The target, a DUF4160 domain-containing protein from Cytophagales: MSTIFHLFGFRFFYRMFDLSEPCHIHAGSGRKLCKYWIRADGTFVQAFAYYFTKSEIRKIEKALGENMTAIKASYEDDCKRAGIRPNYYQKEG

The starting design, a 90-residue minibinder: EEEEEEVEKIFKAIFKIIKKAAKVVKENGVLDKALLKEVSEIIEELLPKLKEIDEDIYIGMADGVPDFVASMIYYILENGEDLDEEEEEE

Predicted structure:
Amino acid sequence: MSTIFHLFGFRFFYRMFDLSEPCHIHAGSGRKLCKYWIRADGTFVQAFAYYFTKSEIRKIEKALGENMTAIKASYEDDCKRAGIRPNYYQKEG
Amino acid sequence: EEEEEEVEKIFKAIFKIIKKAAKVVKENGVLDKALLKEVSEIIEELLPKLKEIDEDIYIGMADGVPDFVASMIYYILENGEDLDEEEEEE
Repeated sequence: MSTIFHLFGFRFFYRMFDLSEPCHIHAGSGRKLCKYWIRADGTFVQAFAYYFTKSEIRKIEKALGENMTAIKASYEDDCKRAGIRPNYYQKEG
Repeated sequence: EEEEEEVEKIFKAIFKIIKKAAKVVKENGVLDKALLKEVSEIIEELLPKLKEIDEDIYIGMADGVPDFVASMIYYILENGEDLDEEEEEE
């Protein structure tokens, strides 16, 4: 699990033990957790969100957009160290 | 008068159910498909009650409740040792 940054009391992180999943990011604090899939172009789509306020979700999504370059860089660097090709989310809407 | 307490009770119940499932996964070393289905069905019945009480609560399950439950189980397993300590004293 790689923590990339903290914002608004949430830790933004991803899990690397199953690299067959597309690139994603979690934001979590205690009993709150959400997950977003990340596309190669830096857009994202929500997989789930549990027990956030609407305001918290807006802040999380803004933080994802503003920090997307760092998120992708961290993911790609970890993939390179593991000898694994980056796998971004492909599903359109 | 006690609407905040009711929301918190449902939220805590959901978390406790998932935490119990996480303990089973820890003991077995694998997330069994039948366990995931059973837990997910219980959670699916509880989630709408949170929305009924407080419209400001945001819950999104675009990939379905099982993806959420599995993710939360592993989240608890990675961070949940503090949560397990409460039960050891009972």

The site centres on a target strand running from Gln46 to Phe52, which offers backbone hydrogen bonds and the aromatic rings of Phe48, Tyr50 and Tyr51. Nearby lie the target's Phe13 and Leu33 and its positively charged Arg11, Arg15, Arg31 and Lys35.

Every structure and effect here is computed rather than measured, with outcomes drawn from comparing predicted interfaces. Each candidate makes several swaps in the incumbent, the best design so far. Residues belong to the binder unless marked as the target's.

Q: Categorise the predicted effect of V7S+E8D+L47A+S71A: affinity-enhancing, affinity-reducing or affinity-neutral.

A: Affinity-neutral in the prediction, so the starting design stays. The shorter Asp8 loses the salt bridge to target Arg31, and Ala47 no longer reaches target Tyr50. Ala71 rests against target Phe48 as serine does, while Ser7 grazes target Tyr51. The lost contacts seem either dispensable or offset.

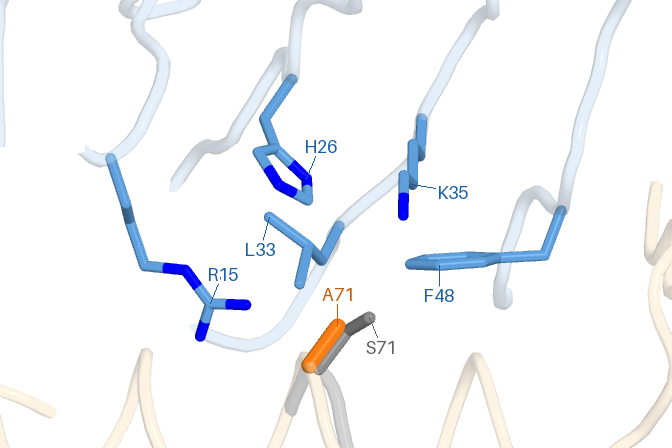
S71A near target Phe48, Leu33 and Lys35, with the old side chain gray, the new one orange and target residues blue. Throughout, dashed lines are the polar contacts of just the one model drawn; the description keeps to bonds found in a majority of the models.

Q: True or false: I14M+Y58L+D63H+E78R is predicted to weaken binding.

A: True, predicted binding is far weaker, and no reliable pose emerges. In the incumbent, Tyr58 hydrogen-bonds to target Gln46, Asp63 to target Trp37, and Glu78 pairs with target Arg15. Leucine lacks the hydroxyl and arginine reverses the charge, so several swaps could share the blame.

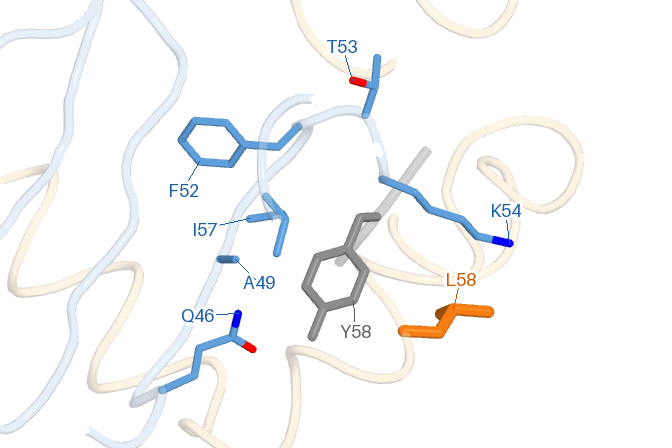
Y58L, laid onto the earlier pose, near target Gln46, Ala49, Lys54 and Ile57.

Q: Which direction does predicted affinity move with F11Y+G60V+G64N+E78D?

A: Upward, and this candidate becomes the incumbent. In the first helix, Tyr11 keeps phenylalanine's packing against target Tyr50 and Tyr51 and adds a backbone hydrogen bond with the former. On the strand, Val60 trades glycine's backbone bond to target Ala49 for packing against target Gln46 and Phe48. Asp78 retains the salt bridge to target Arg15 and meets target Met1, while Asn64 makes no lasting contact. The additions may outweigh the loop's lost bonds to target Lys54.

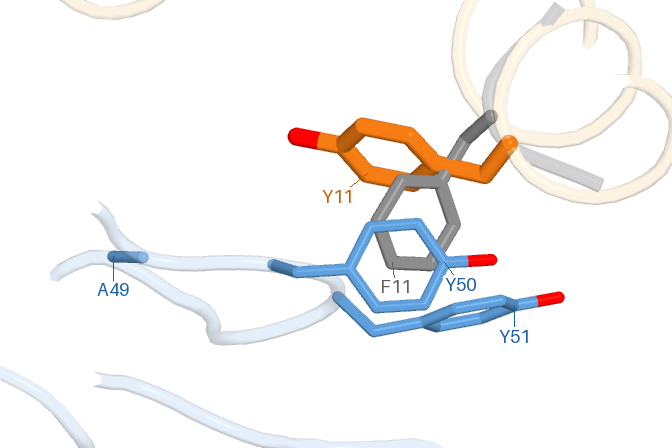
F11Y, with the old binder laid onto the new pose, beside target Ala49, Tyr50 and Tyr51.

Q: Is F15K+D54Y+D82F+E85D expected to be affinity-enhancing, affinity-reducing or affinity-neutral?

A: Strongly affinity-reducing, by prediction, with no trustworthy placement. Phe15 lies against target Arg31 and Tyr50 in the incumbent, whereas the other swapped residues only skim the target. A positive lysine beside that arginine is the likeliest culprit, though it is not tested alone.

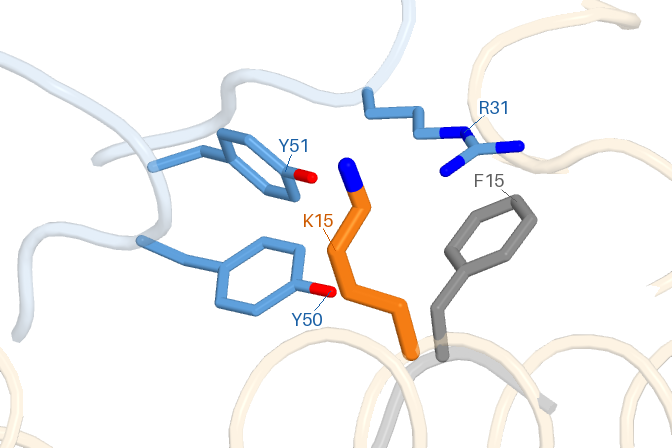
F15K, laid onto the earlier pose, near target Arg31, Tyr50 and Tyr51.

Q: True or false: E5K+E55A+D78E+D84E makes a weaker predicted binder.

A: False; computed binding hardly shifts, and the incumbent stays. Glu78 forms salt bridges with target Arg11 as well as Arg15, without evident net benefit. The other new side chains stay clear of the target.

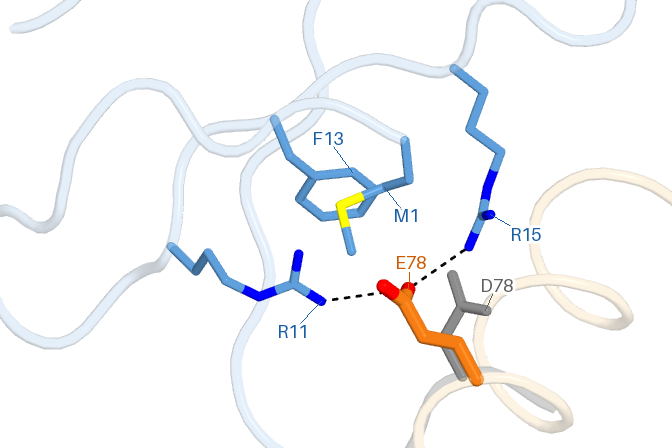
D78E among target Met1, Arg11, Phe13 and Arg15.

Q: Which way does modelled affinity go with Y11N+A13K+D82E+E86L?

A: Upward, and all these swaps carry forward. Asn11 gives up ring packing on target Tyr50 but hydrogen-bonds to both target Tyr50 and Tyr51, a job well suited to a small amide. Leu86 gains a backbone hydrogen bond with target Arg31, which also forms salt bridges with binder Glu8 and Glu87. Lys13 and Glu82 make no stable contact, so the new polar links are a plausible source of the gain.

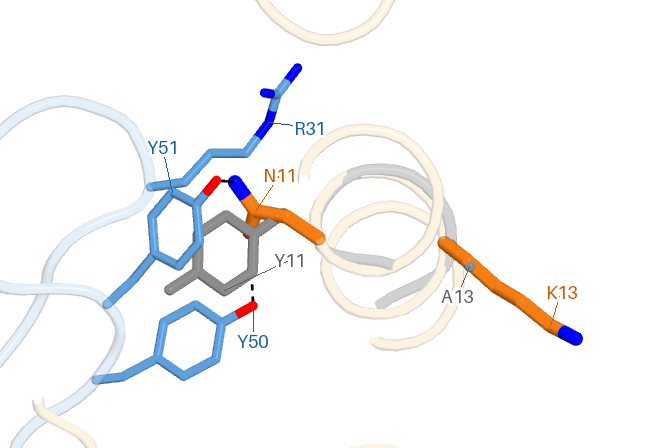
Y11N+A13K, with the old binder laid onto the new pose, near target Arg31, Tyr50 and Tyr51.

Q: Categorise L47W+Y58E+F68E+E87S as enhancing, reducing or neutral for predicted affinity.

A: Reducing, by a wide margin, and the modelled pose is uncertain. The incumbent's Tyr58 lies along the target strand, and Phe68 sits against target Phe48 and Tyr50. Glutamates would put charge on these largely nonpolar surfaces, probably at a high cost. Ser87 also cannot keep the salt bridge to target Arg31.

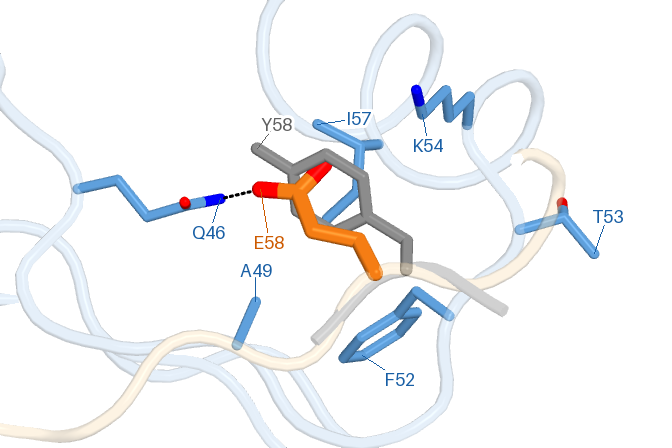
Y58E near target Gln46, Ala49, Phe52 and Ile57.

Q: True or false: E1S+I18H+K20R weakens computed binding.

A: False, it is predicted to bind more strongly and becomes the incumbent. None of these positions holds a steady contact with the target before or after, so the contacts do not explain the gain.

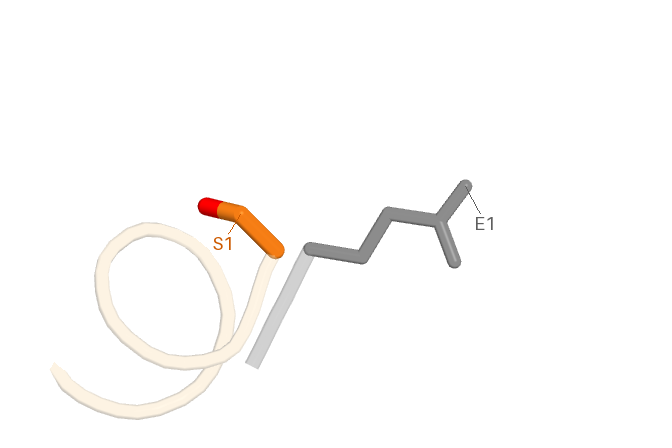
E1S, with no target residue close enough to be drawn.

Q: In which direction does N11Y+A62P+L83I send predicted affinity?

A: Downward. Tyr11 replaces asparagine's hydrogen bond to target Tyr50 with packing and a backbone bond, Pro62 meets target Phe48, and Ile83 eases off target Gly30. Meanwhile Tyr58 loses its backbone pairing with target Tyr51, Ile59 leaves target Tyr50, and Met61 leaves target Phe48. The strand may sit less well despite gaining other contacts.

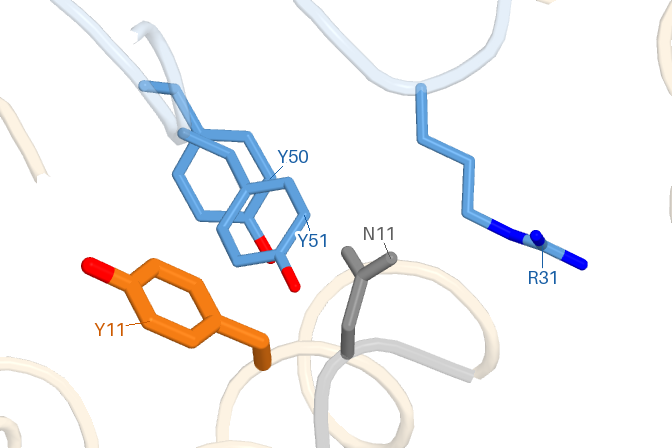
N11Y beside target Arg31, Tyr50 and Tyr51.

Q: Does N11Y+E81P+E87D come out as affinity-enhancing, affinity-reducing or affinity-neutral in the prediction?

A: Affinity-reducing, as computed. Tyr11 again presses on target Tyr50, while binder Leu50, Ile59 and Met61 lose that ring. Neither Pro81 nor Asp87 holds the target, and proline may strain the third helix. Tyrosine featured in a gain over phenylalanine, but the later comparisons suggest asparagine suits position 11 better, without isolating it.

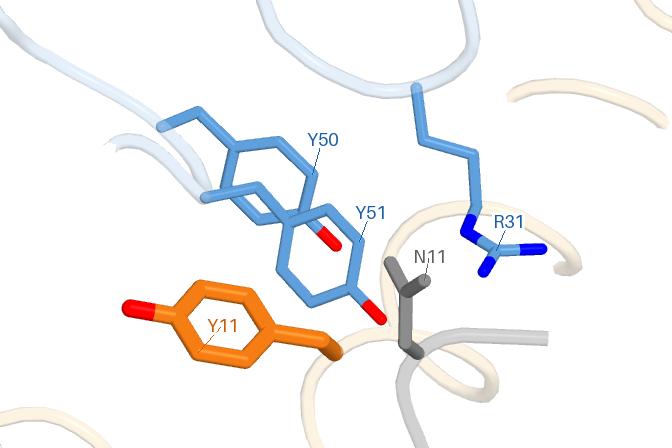
N11Y with target Arg31, Tyr50 and Tyr51.

Q: True or false: I14Q+F15L+L50A+L86R is expected to loosen binding.

A: True, expected binding is much weaker, with no dependable pose. Ile14 and Leu50 both cover target Tyr50 in the incumbent, and making one polar and the other small probably spoils that cover. Leu15 also removes the ring beside target Arg31, and Arg86 brings positive charge to the same loop.

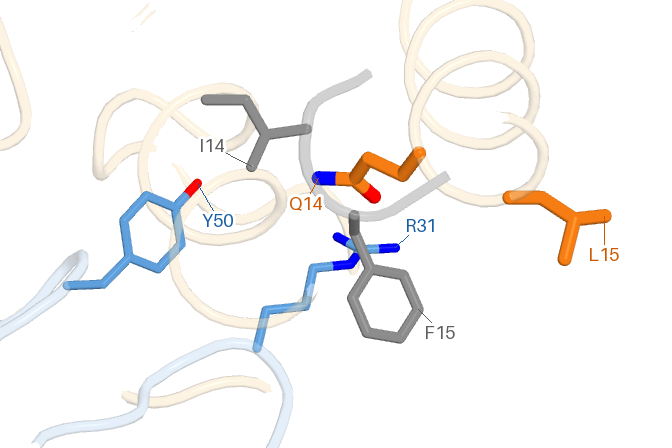
I14Q+F15L, laid onto the earlier pose, near target Arg31 and Tyr50.

Q: Where does computed affinity head with N11Y+Y58M+D63E?

A: Steeply downward, and the binder cannot be placed with confidence. Asp63 has no persistent contact in this incumbent, so suspicion falls on the other swaps. Methionine lacks the ring and hydroxyl that Tyr58 presents around target Gln46, Ala49 and Ile57, which may compound the loss of Asn11.

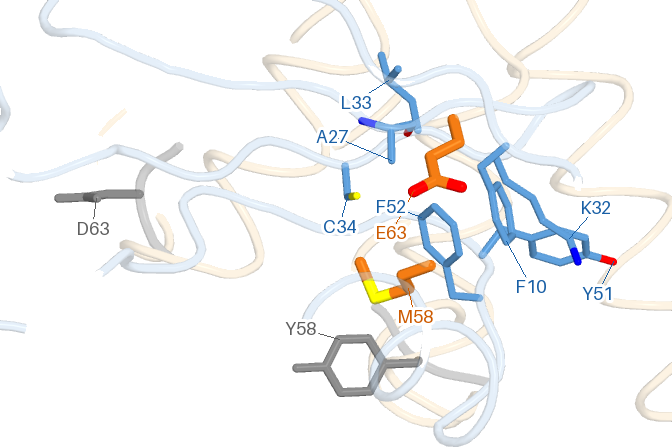
Y58M+D63E, laid onto the earlier pose, with target Leu33, Tyr51 and Phe52 among the residues drawn.

Q: Classify D56L+V60E+F68E+E87K: does it enhance, reduce or preserve predicted affinity?

A: It greatly reduces predicted affinity and leaves the pose unresolved. Glu68 again puts charge where a ring meets target Phe48 and Tyr50. Glu60 adds charge at the strand pairing with target Ala49, and Lys87 may repel target Arg31. Any of these could contribute.

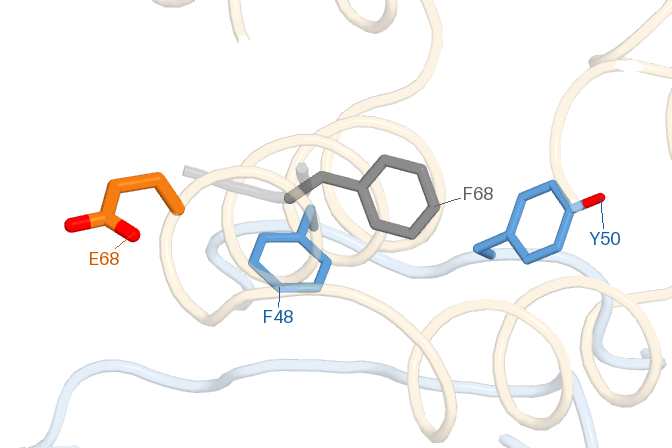
F68E beside target Phe48 and Tyr50.

Q: True or false: E8W+K12G+F15W+L47F gives weaker modelled binding.

A: True, modelled binding is far weaker. Trp8 forfeits glutamate's salt bridge to target Arg31 and hydrogen bond to target Tyr51. Trp15 and Phe47 keep their positions' partners, but Leu50 and Ile59 lose target Tyr50, and Val7 loses target Tyr51. The bulkier rings may crowd out neighbours, while Gly12 may loosen the first helix.

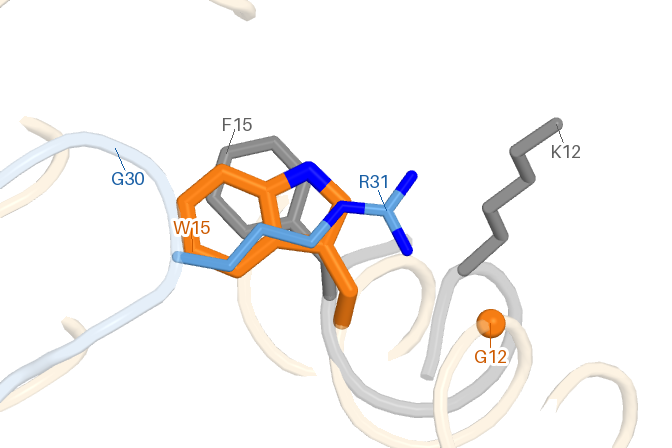
F15W+K12G near target Gly30 and Arg31.

Q: Which direction does predicted affinity take with F15H+L47I+L50I+M61F?

A: Nowhere; it stays about level, and the incumbent remains. His15 keeps a flat ring against target Arg31. Both isoleucines merely brush target Tyr50, and Phe61 leaves it while holding target Phe48. Ala62 takes over from Asn64 in bonding to target Ala47 and also packs against it, perhaps compensating.

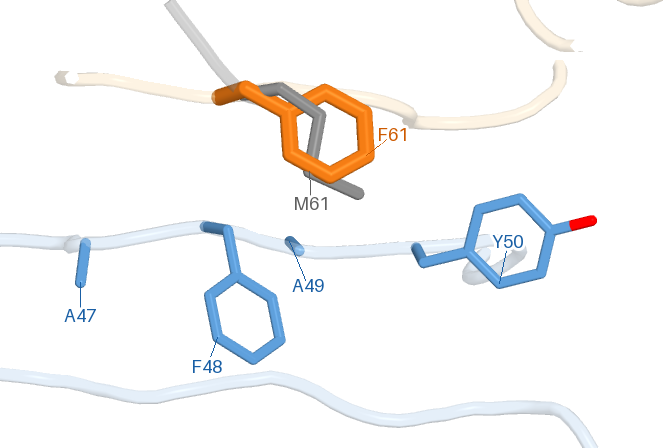
M61F alongside target Ala47, Phe48, Ala49 and Tyr50.

Q: Categorise the computed effect of I57F+I59M+M61I+D78Y: affinity-enhancing, affinity-reducing or affinity-neutral.

A: Severely affinity-reducing in the prediction. Uncharged Tyr78 keeps target Met1 but loses the salt bridge to target Arg15. Met59 and Ile61 let go of target Tyr50, as Phe57 shifts from target Tyr51 to target Ala49 and Tyr50. Glu8 also loses its bridge to target Arg31, so lost charge pairs and rearranged packing probably both matter.

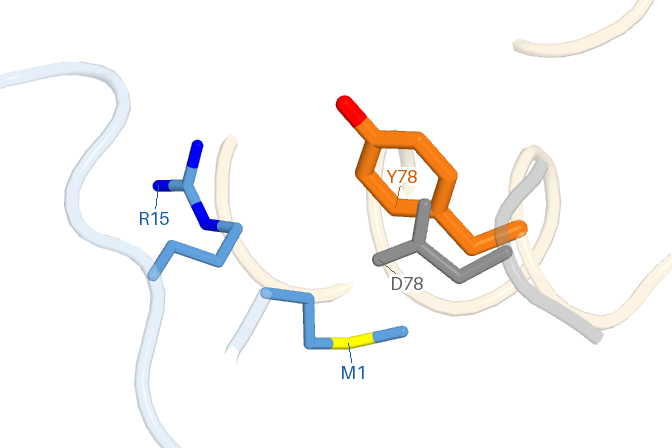
D78Y next to target Met1 and Arg15.

Q: True or false: N11K+Y58M+I59A+V60P lowers predicted binding strength.

A: True, and the predicted drop is large. Lys11 loses the hydrogen bond to target Tyr50. Met58 still touches target Ala49 and Ile57 but drops the bonds to target Gln46, Tyr51 and Phe52. Proline has no backbone NH to donate, and the pairing with target Ala49 passes from position 60 to Ala59, which no longer covers target Tyr50. This suggests a strand pulled out of alignment.

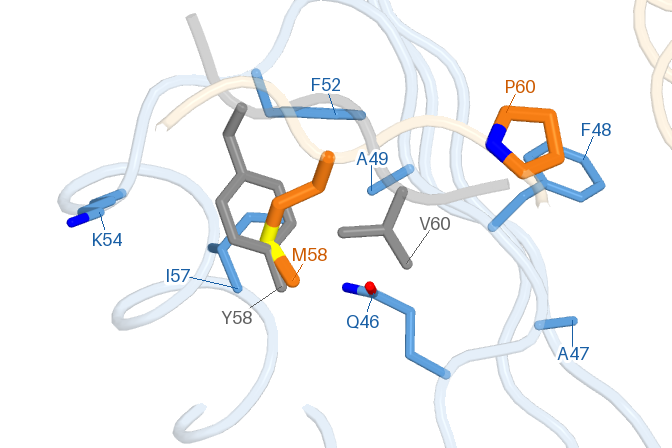
Y58M+V60P near target Gln46, Phe48, Ala49, Phe52 and Ile57.

The best design overall is the eighth candidate, carrying E1S+F11N+A13K+I18H+K20R+G60V+G64N+E78D+D82E+E86L. It is predicted to bind far better than the start, with a confidently modelled interface.

Its sequence: SEEEEEVEKINKKIFKIHKRAAKVVKENGVLDKALLKEVSEIIEELLPKLKEIDEDIYIVMADNVPDFVASMIYYILDNGEELDELEEEE

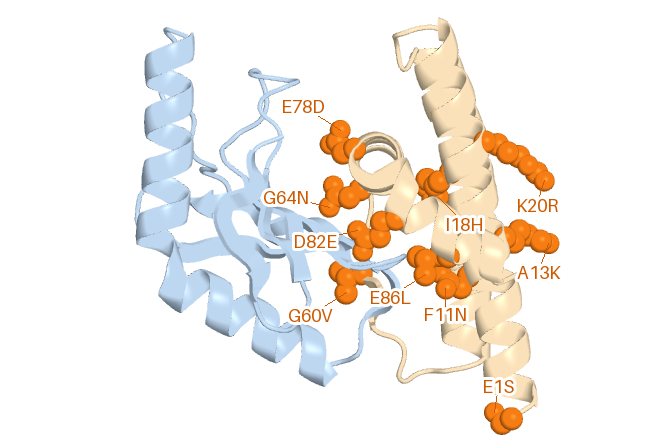
The final complex, with the target pale blue, the binder pale orange and side chains that differ from the start as orange spheres.

The predictions favor a binder that pairs its strand with the target's through Tyr58 and Val60, with tyrosine adding packing and a hydrogen bond to target Gln46. They favor nonpolar cover for target Phe48 and Tyr50, from Phe68 supported by Ile14, Ile59 and Met61, while positions 47 and 50 tolerate some lost contact. Position 11 appears to prefer a small hydrogen-bonding amide, position 15 a modest flat ring against target Arg31, and position 78 either acid opposite target Arg15. Tyr75 on target Phe13 and Leu33, and Asp67 at target Lys35, also line the interface but go untested.

Because swaps always come in groups, these preferences are inferences. On that basis, the predictions argue against replacing Tyr58, putting charge at position 68 or proline in the strand, crowding the first helix with tryptophans, and facing the target's arginines with positive side chains.